The target was a putative bacterial tRNA (cytidine(34)-2'-O)-methyltransferase: MLHVVLFQPEIAPNTGNIGRMCAVTRTRLHLIHPLGFVINDRNLRRAGMDYWRHLEVREHRDWAAFRASPDAPRRLWLFTTRGERVFWDAVFADGDGLVFGCESAGAPDWLHAELAGSRLTLPQPHPEVRSLNLSTAAGVACYEALRQLRGPASAPLA

The starting design was an 84-residue minibinder: DAELQLYYQEILAAARRSPEEGLWAVAATISHWPQFDRDVREFAIDRLGVSNAELDRARDRYNEAQEERNERLAREYGDPGSNW

Modelled complex:
């Protein structure tokens, strides 16, 4: 099972898109508070997010609570435009966590320092275009990891 | 339980700065952590002297503020791109 870890996500539609991907791929989603939006039954119904009841989601008070959680992945990869290594050069394993910072500011410096040996980037060769949307980046990262694993995490389609 | 005590201390710290900040901290806690709703409301009624009606209004204002903030950030960092 893969994990997607969102550090203080700010934009509900991005988290919703990532959540749908996680539900479809049987990937565990971790949300590290504070969030920039409230998750409740009313807001989920208004957004048409019926899949949320099928999602393995974990909400954590902060990063320390996440790291102490028995549900946390053993290995973490920080996806960031500051990464030293292109993501498809990493070798992903079952149980890996794919970490993304918030939409406005990415990960804070202390989180970059904690994960310094495990930072990955997606190539973005056009110098004048802003970075990929968070949900696009998470989708690309998740499916490359799934492509490498080709097993229980990608569950039979039938 | 240990996590709940952290929220109680945060609420009391906010209330020491002002009653309005205390009420806002309660609203944030019950909005993000519905499993603590009952315990946090009872704590706030006992220690801050607020009513359930005040808590309901504060929660609704908190949710509205979060929606407005989310809409603003979505315009800046959603479709145009993100800084992840």
């Amino acid at each position: 099972m893969l994990h997607v870890v969102l550090f203080q996500p700010e934009i509900a539609p991005n988290t919703g898109n990532i959540g749908r991907m996680c539900a479809v791929t049987r990937t565990r989603l971790h949300l590290i508070h504070p969030l920039g939006f409230v998750i409740n039954d009313r807001n989920l119904r208004r957004a048409g997010m019926d899949y949320w009841r099928h999602l393995e989601v974990r909400e954590h008070r902060d990063w320390a609570a996440f790291r102490a959680s028995p549900d946390a992945p053993r290995r973490l990869w920080l996806f960031t435009t500051r990464g030293e290594r292109v993501f498809w050069d990493a070798v992903f394993a079952d149980g890996d966590g794919l970490v993304f910072g918030c939409e406005s500011a990415g990960a804070p410096d202390w989180l970059h320092a904690e994960l310094a040996g495990s930072r990955l980037t997606l190539p973005q060769p056009h110098p004048e275009v802003r970075s990929l949307n968070l949900s696009t980046a998470a989708g690309v990262a998740c499916y490359e990891a799934l492509r490498q694993l080709r097993g229980p995490a990608s569950a039979p389609l039938a | 339980d240990a996590e709940l005590q952290l929220y109680y201390q945060e609420i009391l710290a906010a209330a020491r700065r002002s009653p309005e900040e205390g009420l806002w901290a309660v609203a944030a806690t019950i909005s993000h952590w519905p499993q603590f709703d009952r315990d946090v409301r009872e704590f706030a009624i006992d220690r801050l002297g607020v009513s359930n009606a005040e808590l309901d209004r504060a929660r609704d204002r908190y949710n509205e503020a979060q929606e407005e903030r989310n809409e603003r950030l979505a315009r800046e960092y959603g479709d145009p791109g993100s800084n992840w």

At one end of the site, the binder's first helix and loop residue W33 surrounded target R61, while its second helix met target H33 and V38. Its fourth helix followed the target loops around V38 and I11, and its tail ran past target E103 and R130 to set W84 in a largely nonpolar pocket. Every structure and outcome described here was computed, and none was measured. Each design was compared with the template, the best sequence up to that point.

Q66M replaced a fourth-helix glutamine that hydrogen-bonded to the backbone of target L35. Predicted binding was stronger, and this design became the template. Methionine gave up the bond and lay against target G36, F37 and V38, suggesting that a flexible nonpolar chain suited this loop better than an amide.

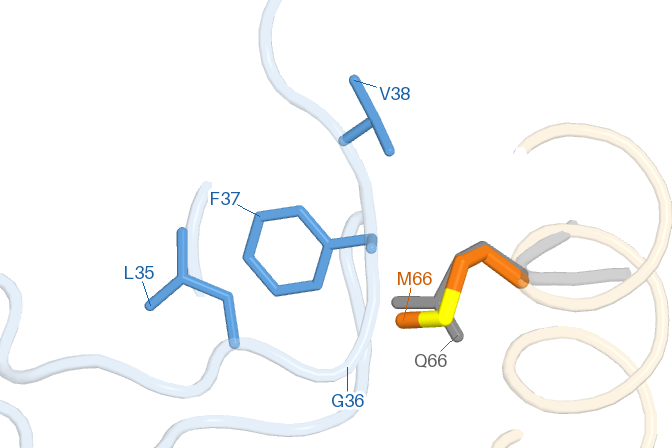
Q66M beside target L35, G36, F37 and V38, with the old side chain gray, the new one orange and target residues blue. These views use one predicted model apiece and draw its polar contacts as dashes; the text counts only contacts that most of the models share.

Y77V+W84H changed a fourth-helix tyrosine resting on target E103 and S104, and the terminal tryptophan lodged among target F79, T80, L122, L134 and A137. The pair came out behind in the prediction. Valine touched target I11 and E103, histidine only grazed A105, G106 and S131, and backbone bonds to target R130, S131 and N133 disappeared. The segment leading into the tail may have loosened, though neither substitution could be blamed alone.

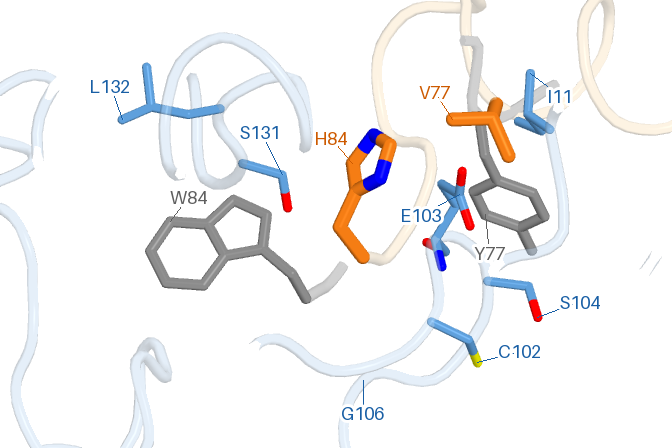
Y77V+W84H with target residues including I11, E103, S104, G106 and S131.

In W33H+Y77E, the same tyrosine was replaced along with the loop tryptophan that spanned target H33, E59, H60 and R61. Predicted binding was reduced. The new histidine reached only target H33, and the glutamate sat against target I11 and E103. Lost aromatic surface and repulsion between neighboring carboxylates were both plausible costs.

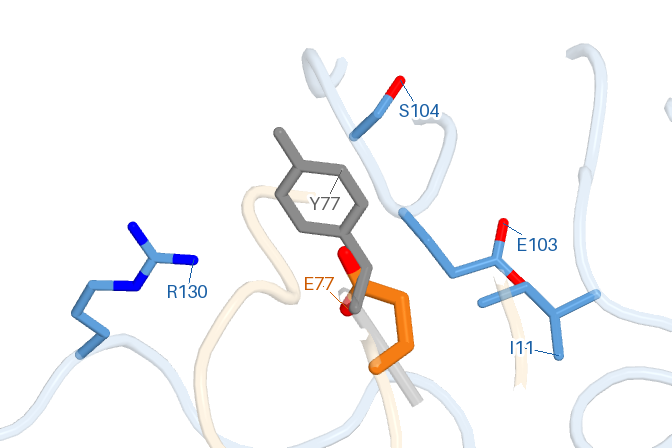
Y77E among target I11, E103, S104 and R130.

W33F+G78A altered that loop tryptophan and a glycine ending the fourth helix, whose backbone bonded to target N133. The combination was predicted to destabilize the complex greatly. Phenylalanine kept only target H33, while alanine retained the bond and added contact with target I11. The smaller ring probably left the R61 patch poorly covered, and the added methyl group may have strained the turn into the tail.

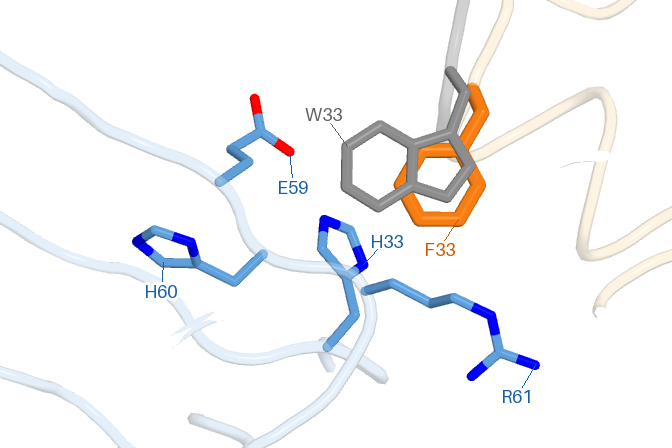
W33F facing target H33, E59, H60 and R61.

N63D put a charge on a fourth-helix position that only brushed target V38 and N40. Predicted binding was essentially unchanged, so the template stayed. Aspartate made glancing contact with target V38 and R42, apparently too peripheral to form a useful salt bridge.

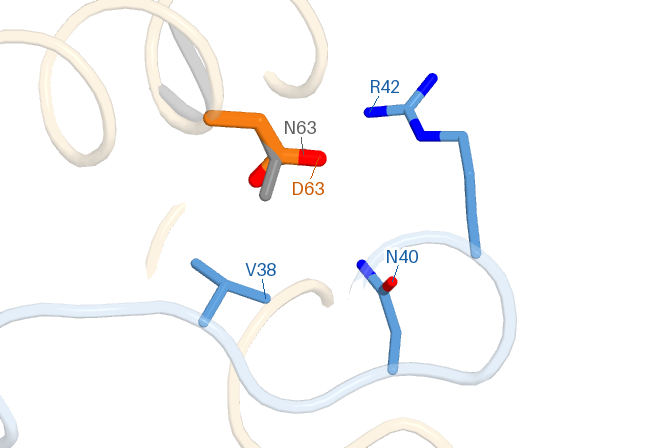
N63D near target V38, N40 and R42.

N70Q+A74G changed two fourth-helix residues, an asparagine bonded to the backbone of target A12 and an alanine at the fringe of target I11. Predicted binding improved, and both substitutions were carried forward. Glutamine kept the bond and also reached target F37, while glycine remained marginal. The extra methylene offered a likely explanation, although it was not tested separately.

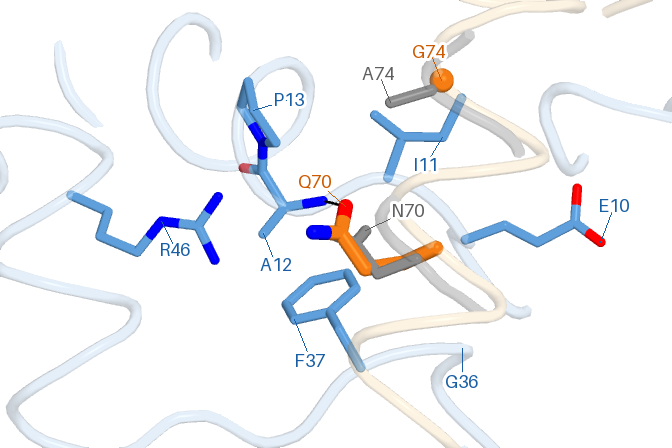
N70Q+A74G with target residues including I11, A12, P13 and F37.

Y62N+L73R made two fourth-helix positions more polar, where tyrosine had covered target V38 and leucine had leaned on target E10 and I11. Predicted binding was far weaker. No reliable arrangement of the complex emerged, so new contacts could not be assigned. Removing nonpolar cover from two separate patches may have left the helix without enough support.

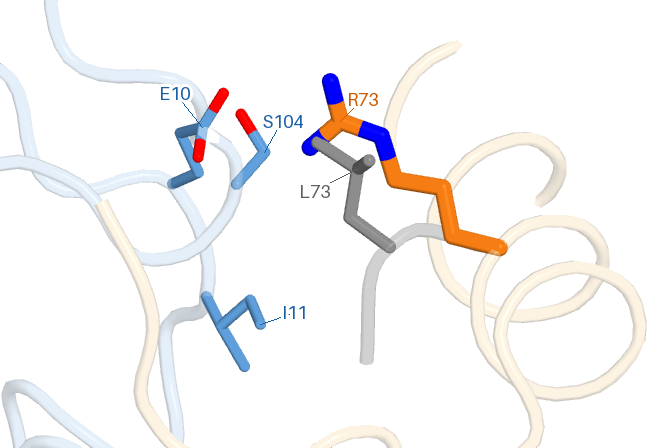
L73R, with the variant laid onto the earlier design's pose, beside target E10, I11 and S104.

Y7I+Q70I replaced a first-helix tyrosine lying against target R61 and the glutamine that linked target A12 and F37. The design came out far behind in the prediction, and its placement on the target was uncertain. An isoleucine side chain cannot hydrogen-bond to a backbone, which may have mattered, but so may the loss of the ring beside the arginine.

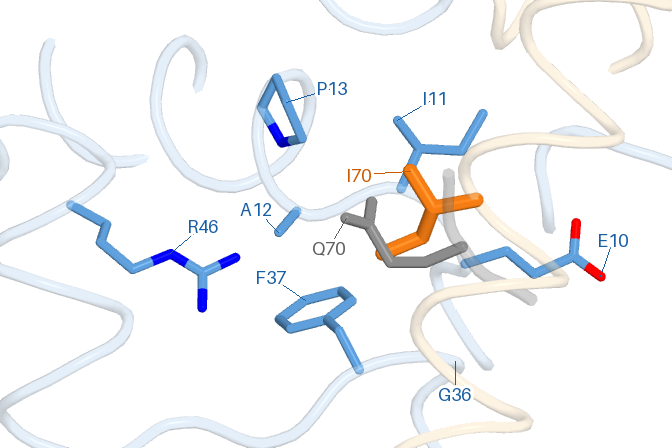
Q70I with target residues including I11, A12, P13 and F37.

E67W+P80R exchanged a fourth-helix glutamate, salt-bridged to target R46, and a tail proline that skimmed target R130. The pair was predicted to boost binding and entered the template. Tryptophan spread across target A12, N43, R46 and A47, whereas arginine hardly engaged R130. Elsewhere, binder E76 gained a salt bridge to target R130, and binder M66 lost target V38. The broad indole surface was the likelier contributor, but the two effects were not separated.

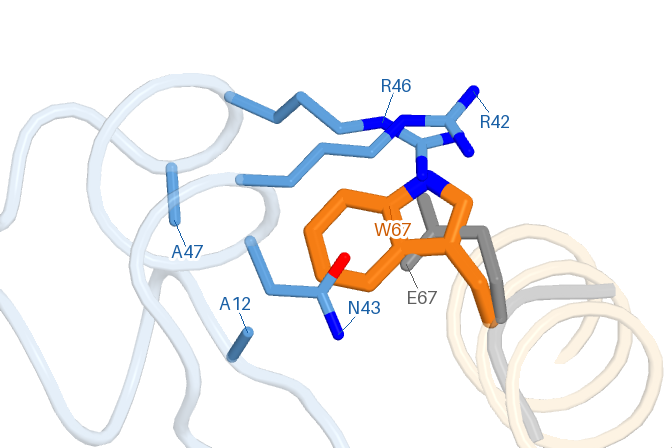
E67W against target A12, R42, N43, R46 and A47.

G74L+S82Q enlarged the glycine near target I11 and a tail serine that nestled against target E103 and N133 while bonding to the backbone of S131, L132 and L134. Predicted binding was weaker. Leucine met target I11 and P13, and glutamine bonded to target N14, but the L132 bond vanished, as did the links between binder E76 and target R130. The added bulk seemed to displace a closely fitted segment.

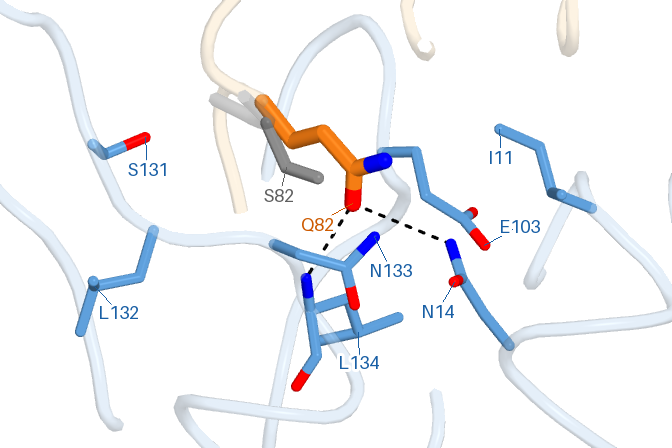
S82Q with target residues including N14, E103 and S131 through L134.

M66F+Y77F placed phenylalanine where methionine had touched target G36 and F37, and where tyrosine had touched target E103, S104 and R130. Predicted binding was sharply reduced. Binder F66 kept its neighbors and added target V38, but F77 lost target R130, which also gave up its salt bridge to binder E76 and its bond to binder G81. The tyrosine hydroxyl may have organized that region, or a rigid ring at position 66 may have shifted the helix.

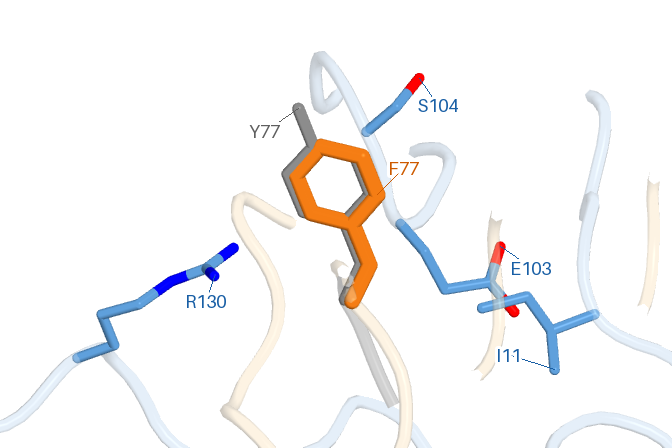
Y77F beside target I11, E103, S104 and R130.

W84T shortened the terminal residue, which had filled the pocket around target F79, L122 and L134 and bonded to target T81 and L132. Predicted binding stayed about the same, and the template was retained. Threonine made only a backbone bond to target T80, and several links to target R130 were lost. The contacts did not explain this tolerance, and the tryptophan apparently mattered less than its snug fit implied.

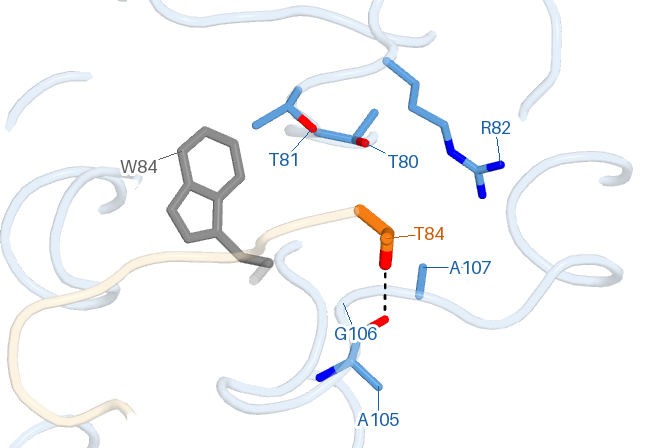
W84T, with the old binder laid onto the new pose, near target T80 through R82 and A105 through A107.

Q70V+W84G removed the same pocket-filling side chain together with the glutamine that engaged target A12 and F37. This was predicted to diminish binding severely. Valine still touched F37 but lost the A12 bond, and the tail rearranged, with glycine bonding through its backbone to target H112. Since threonine had been tolerated at position 84, suspicion fell on position 70, though glycine's flexibility could also have contributed.

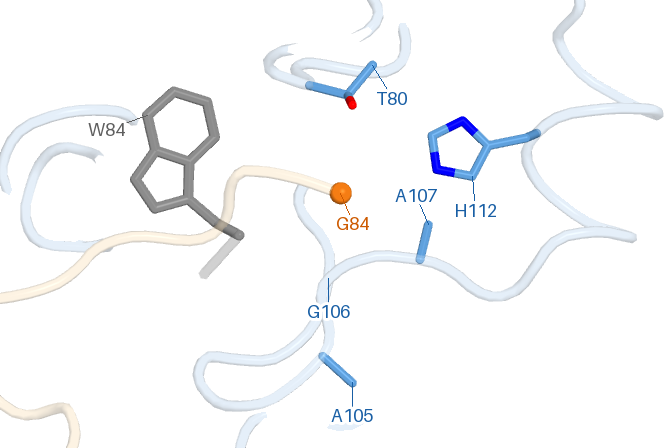
W84G, with the old binder laid onto the new pose, near target T80, A105 through A107 and H112.

N83D changed a tail asparagine that hydrogen-bonded with the backbone of target E103, S104 and G106. The design came out about level in the prediction and was not adopted. Aspartate lost those bonds and lay loosely by target T81, A105 and G106. Such bonds in a mobile tail may have offered little advantage over bonds to water.

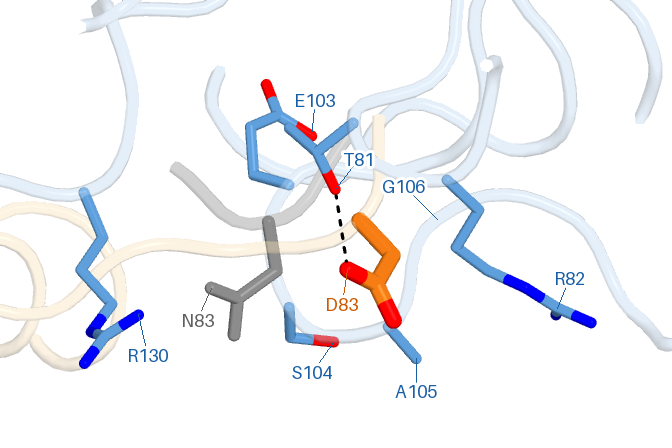
N83D with target residues including T81 and E103 through G106.

H32L+Y62L replaced a second-helix histidine touching target H33 and V38, and the fourth-helix tyrosine that also covered V38. Predicted binding was much weaker. Binder L32 kept only target H33, and L62 found no lasting partner. Although binder M66 regained target V38, the leucines apparently lacked the reach or flat shape with which the rings had enclosed it.

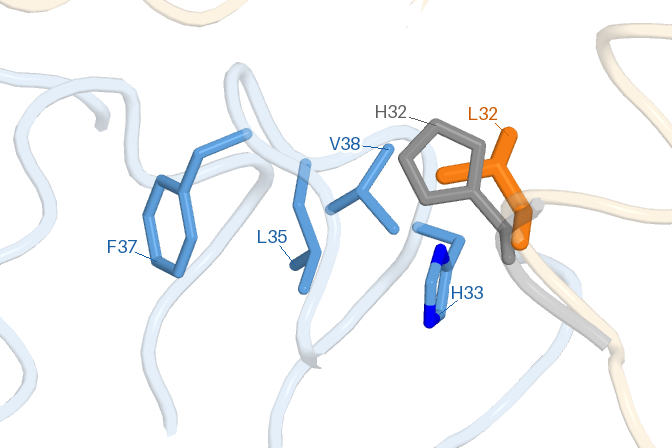
H32L beside target H33, L35, F37 and V38.

E76D shortened a fourth-helix glutamate that held target R130 through a salt bridge and a backbone bond. Predicted binding was effectively unchanged, and the template kept its glutamate. Aspartate preserved only the backbone bond, suggesting that the ion pair contributed little, as is common at protein surfaces.

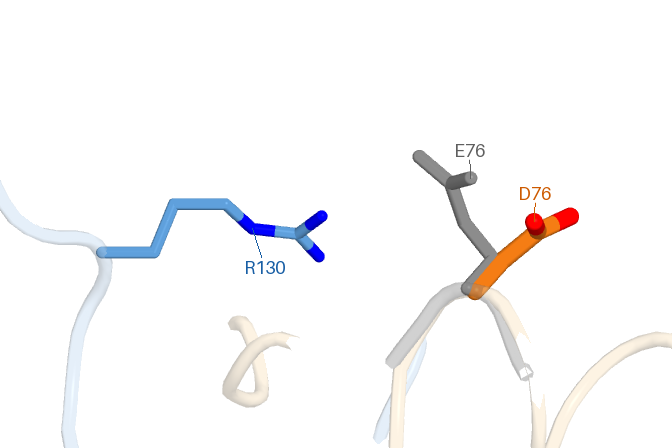
E76D next to target R130.

N63R introduced a long cationic side chain where asparagine now rested against target V38. It was predicted neither to stabilize nor to destabilize the complex appreciably, and was not kept. Arginine only grazed target V38 and N40. With either charge tolerated, this position probably lay at the rim of the interface.

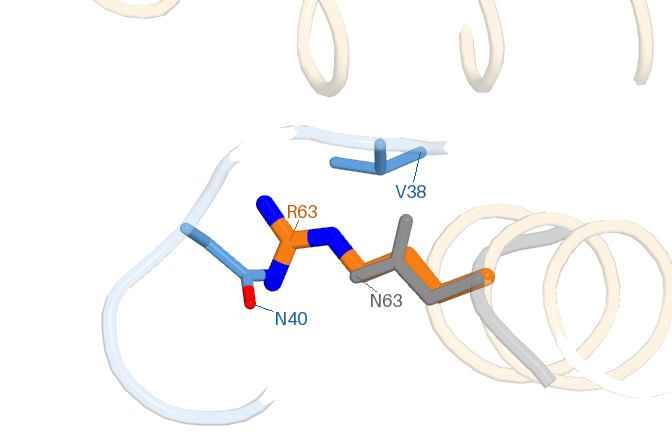
N63R near target V38 and N40.

M66Y+E76R changed the methionine on target G36 and F37 and reversed the charge of the glutamate paired with target R130. Predicted binding was greatly reduced, and the binder could not be placed with confidence. A bulky ring against the loop and repulsion between arginines were both possible causes.

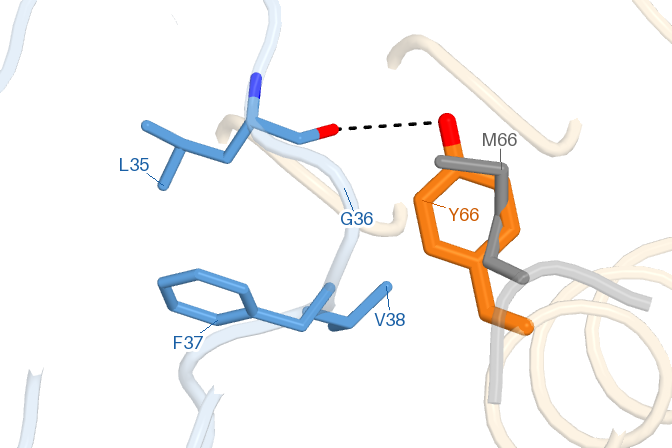
M66Y with target L35, G36, F37 and V38.

The best design overall carried Q66M+E67W+N70Q+A74G+P80R. Its predicted binding was far stronger than that of the start, and its interface was modelled with confidence.

Its sequence was: DAELQLYYQEILAAARRSPEEGLWAVAATISHWPQFDRDVREFAIDRLGVSNAELDRARDRYNEAMWERQERLGREYGDRGSNW

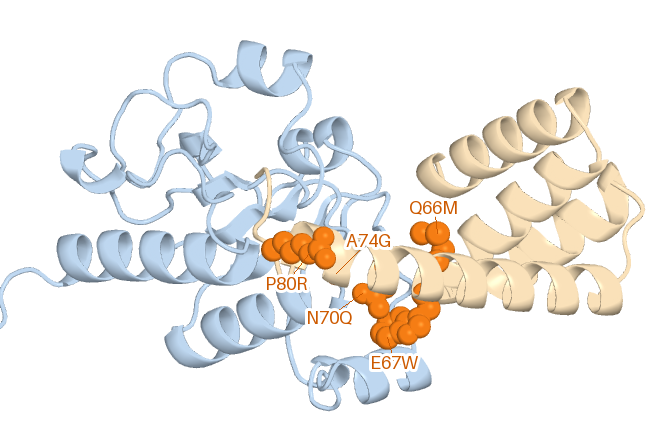
The whole final complex, with the target pale blue, the binder pale orange and side chains that differ from the start as orange spheres.

The predictions favored a fourth helix fitted closely to the target surface around A12, F37 and R46. On the binder, this meant a flexible nonpolar methionine at position 66, a broad aromatic at 67, and an amide at 70 able to reach both the backbone of target A12 and the ring of F37. Only the methionine's benefit was isolated. The predictions also favored keeping binder H32 and Y62 around target V38, W33 and Y7 against target R61, L73 on target I11, and Y77 beside target E103 and R130, although that evidence came from paired substitutions.

Designs fared poorly when they included rings at binder position 66, branched nonpolar residues at 70, smaller rings at 33, arginine at 73 or 76, or added bulk at 74, 78 or 82. Binder positions 63, 83 and 84 tolerated the single substitutions tried, as did 76 when it stayed acidic. In these predictions, the target rewarded well-shaped packing along the helix and small residues near the turn into the tail more than the many contacts at the tail's tip.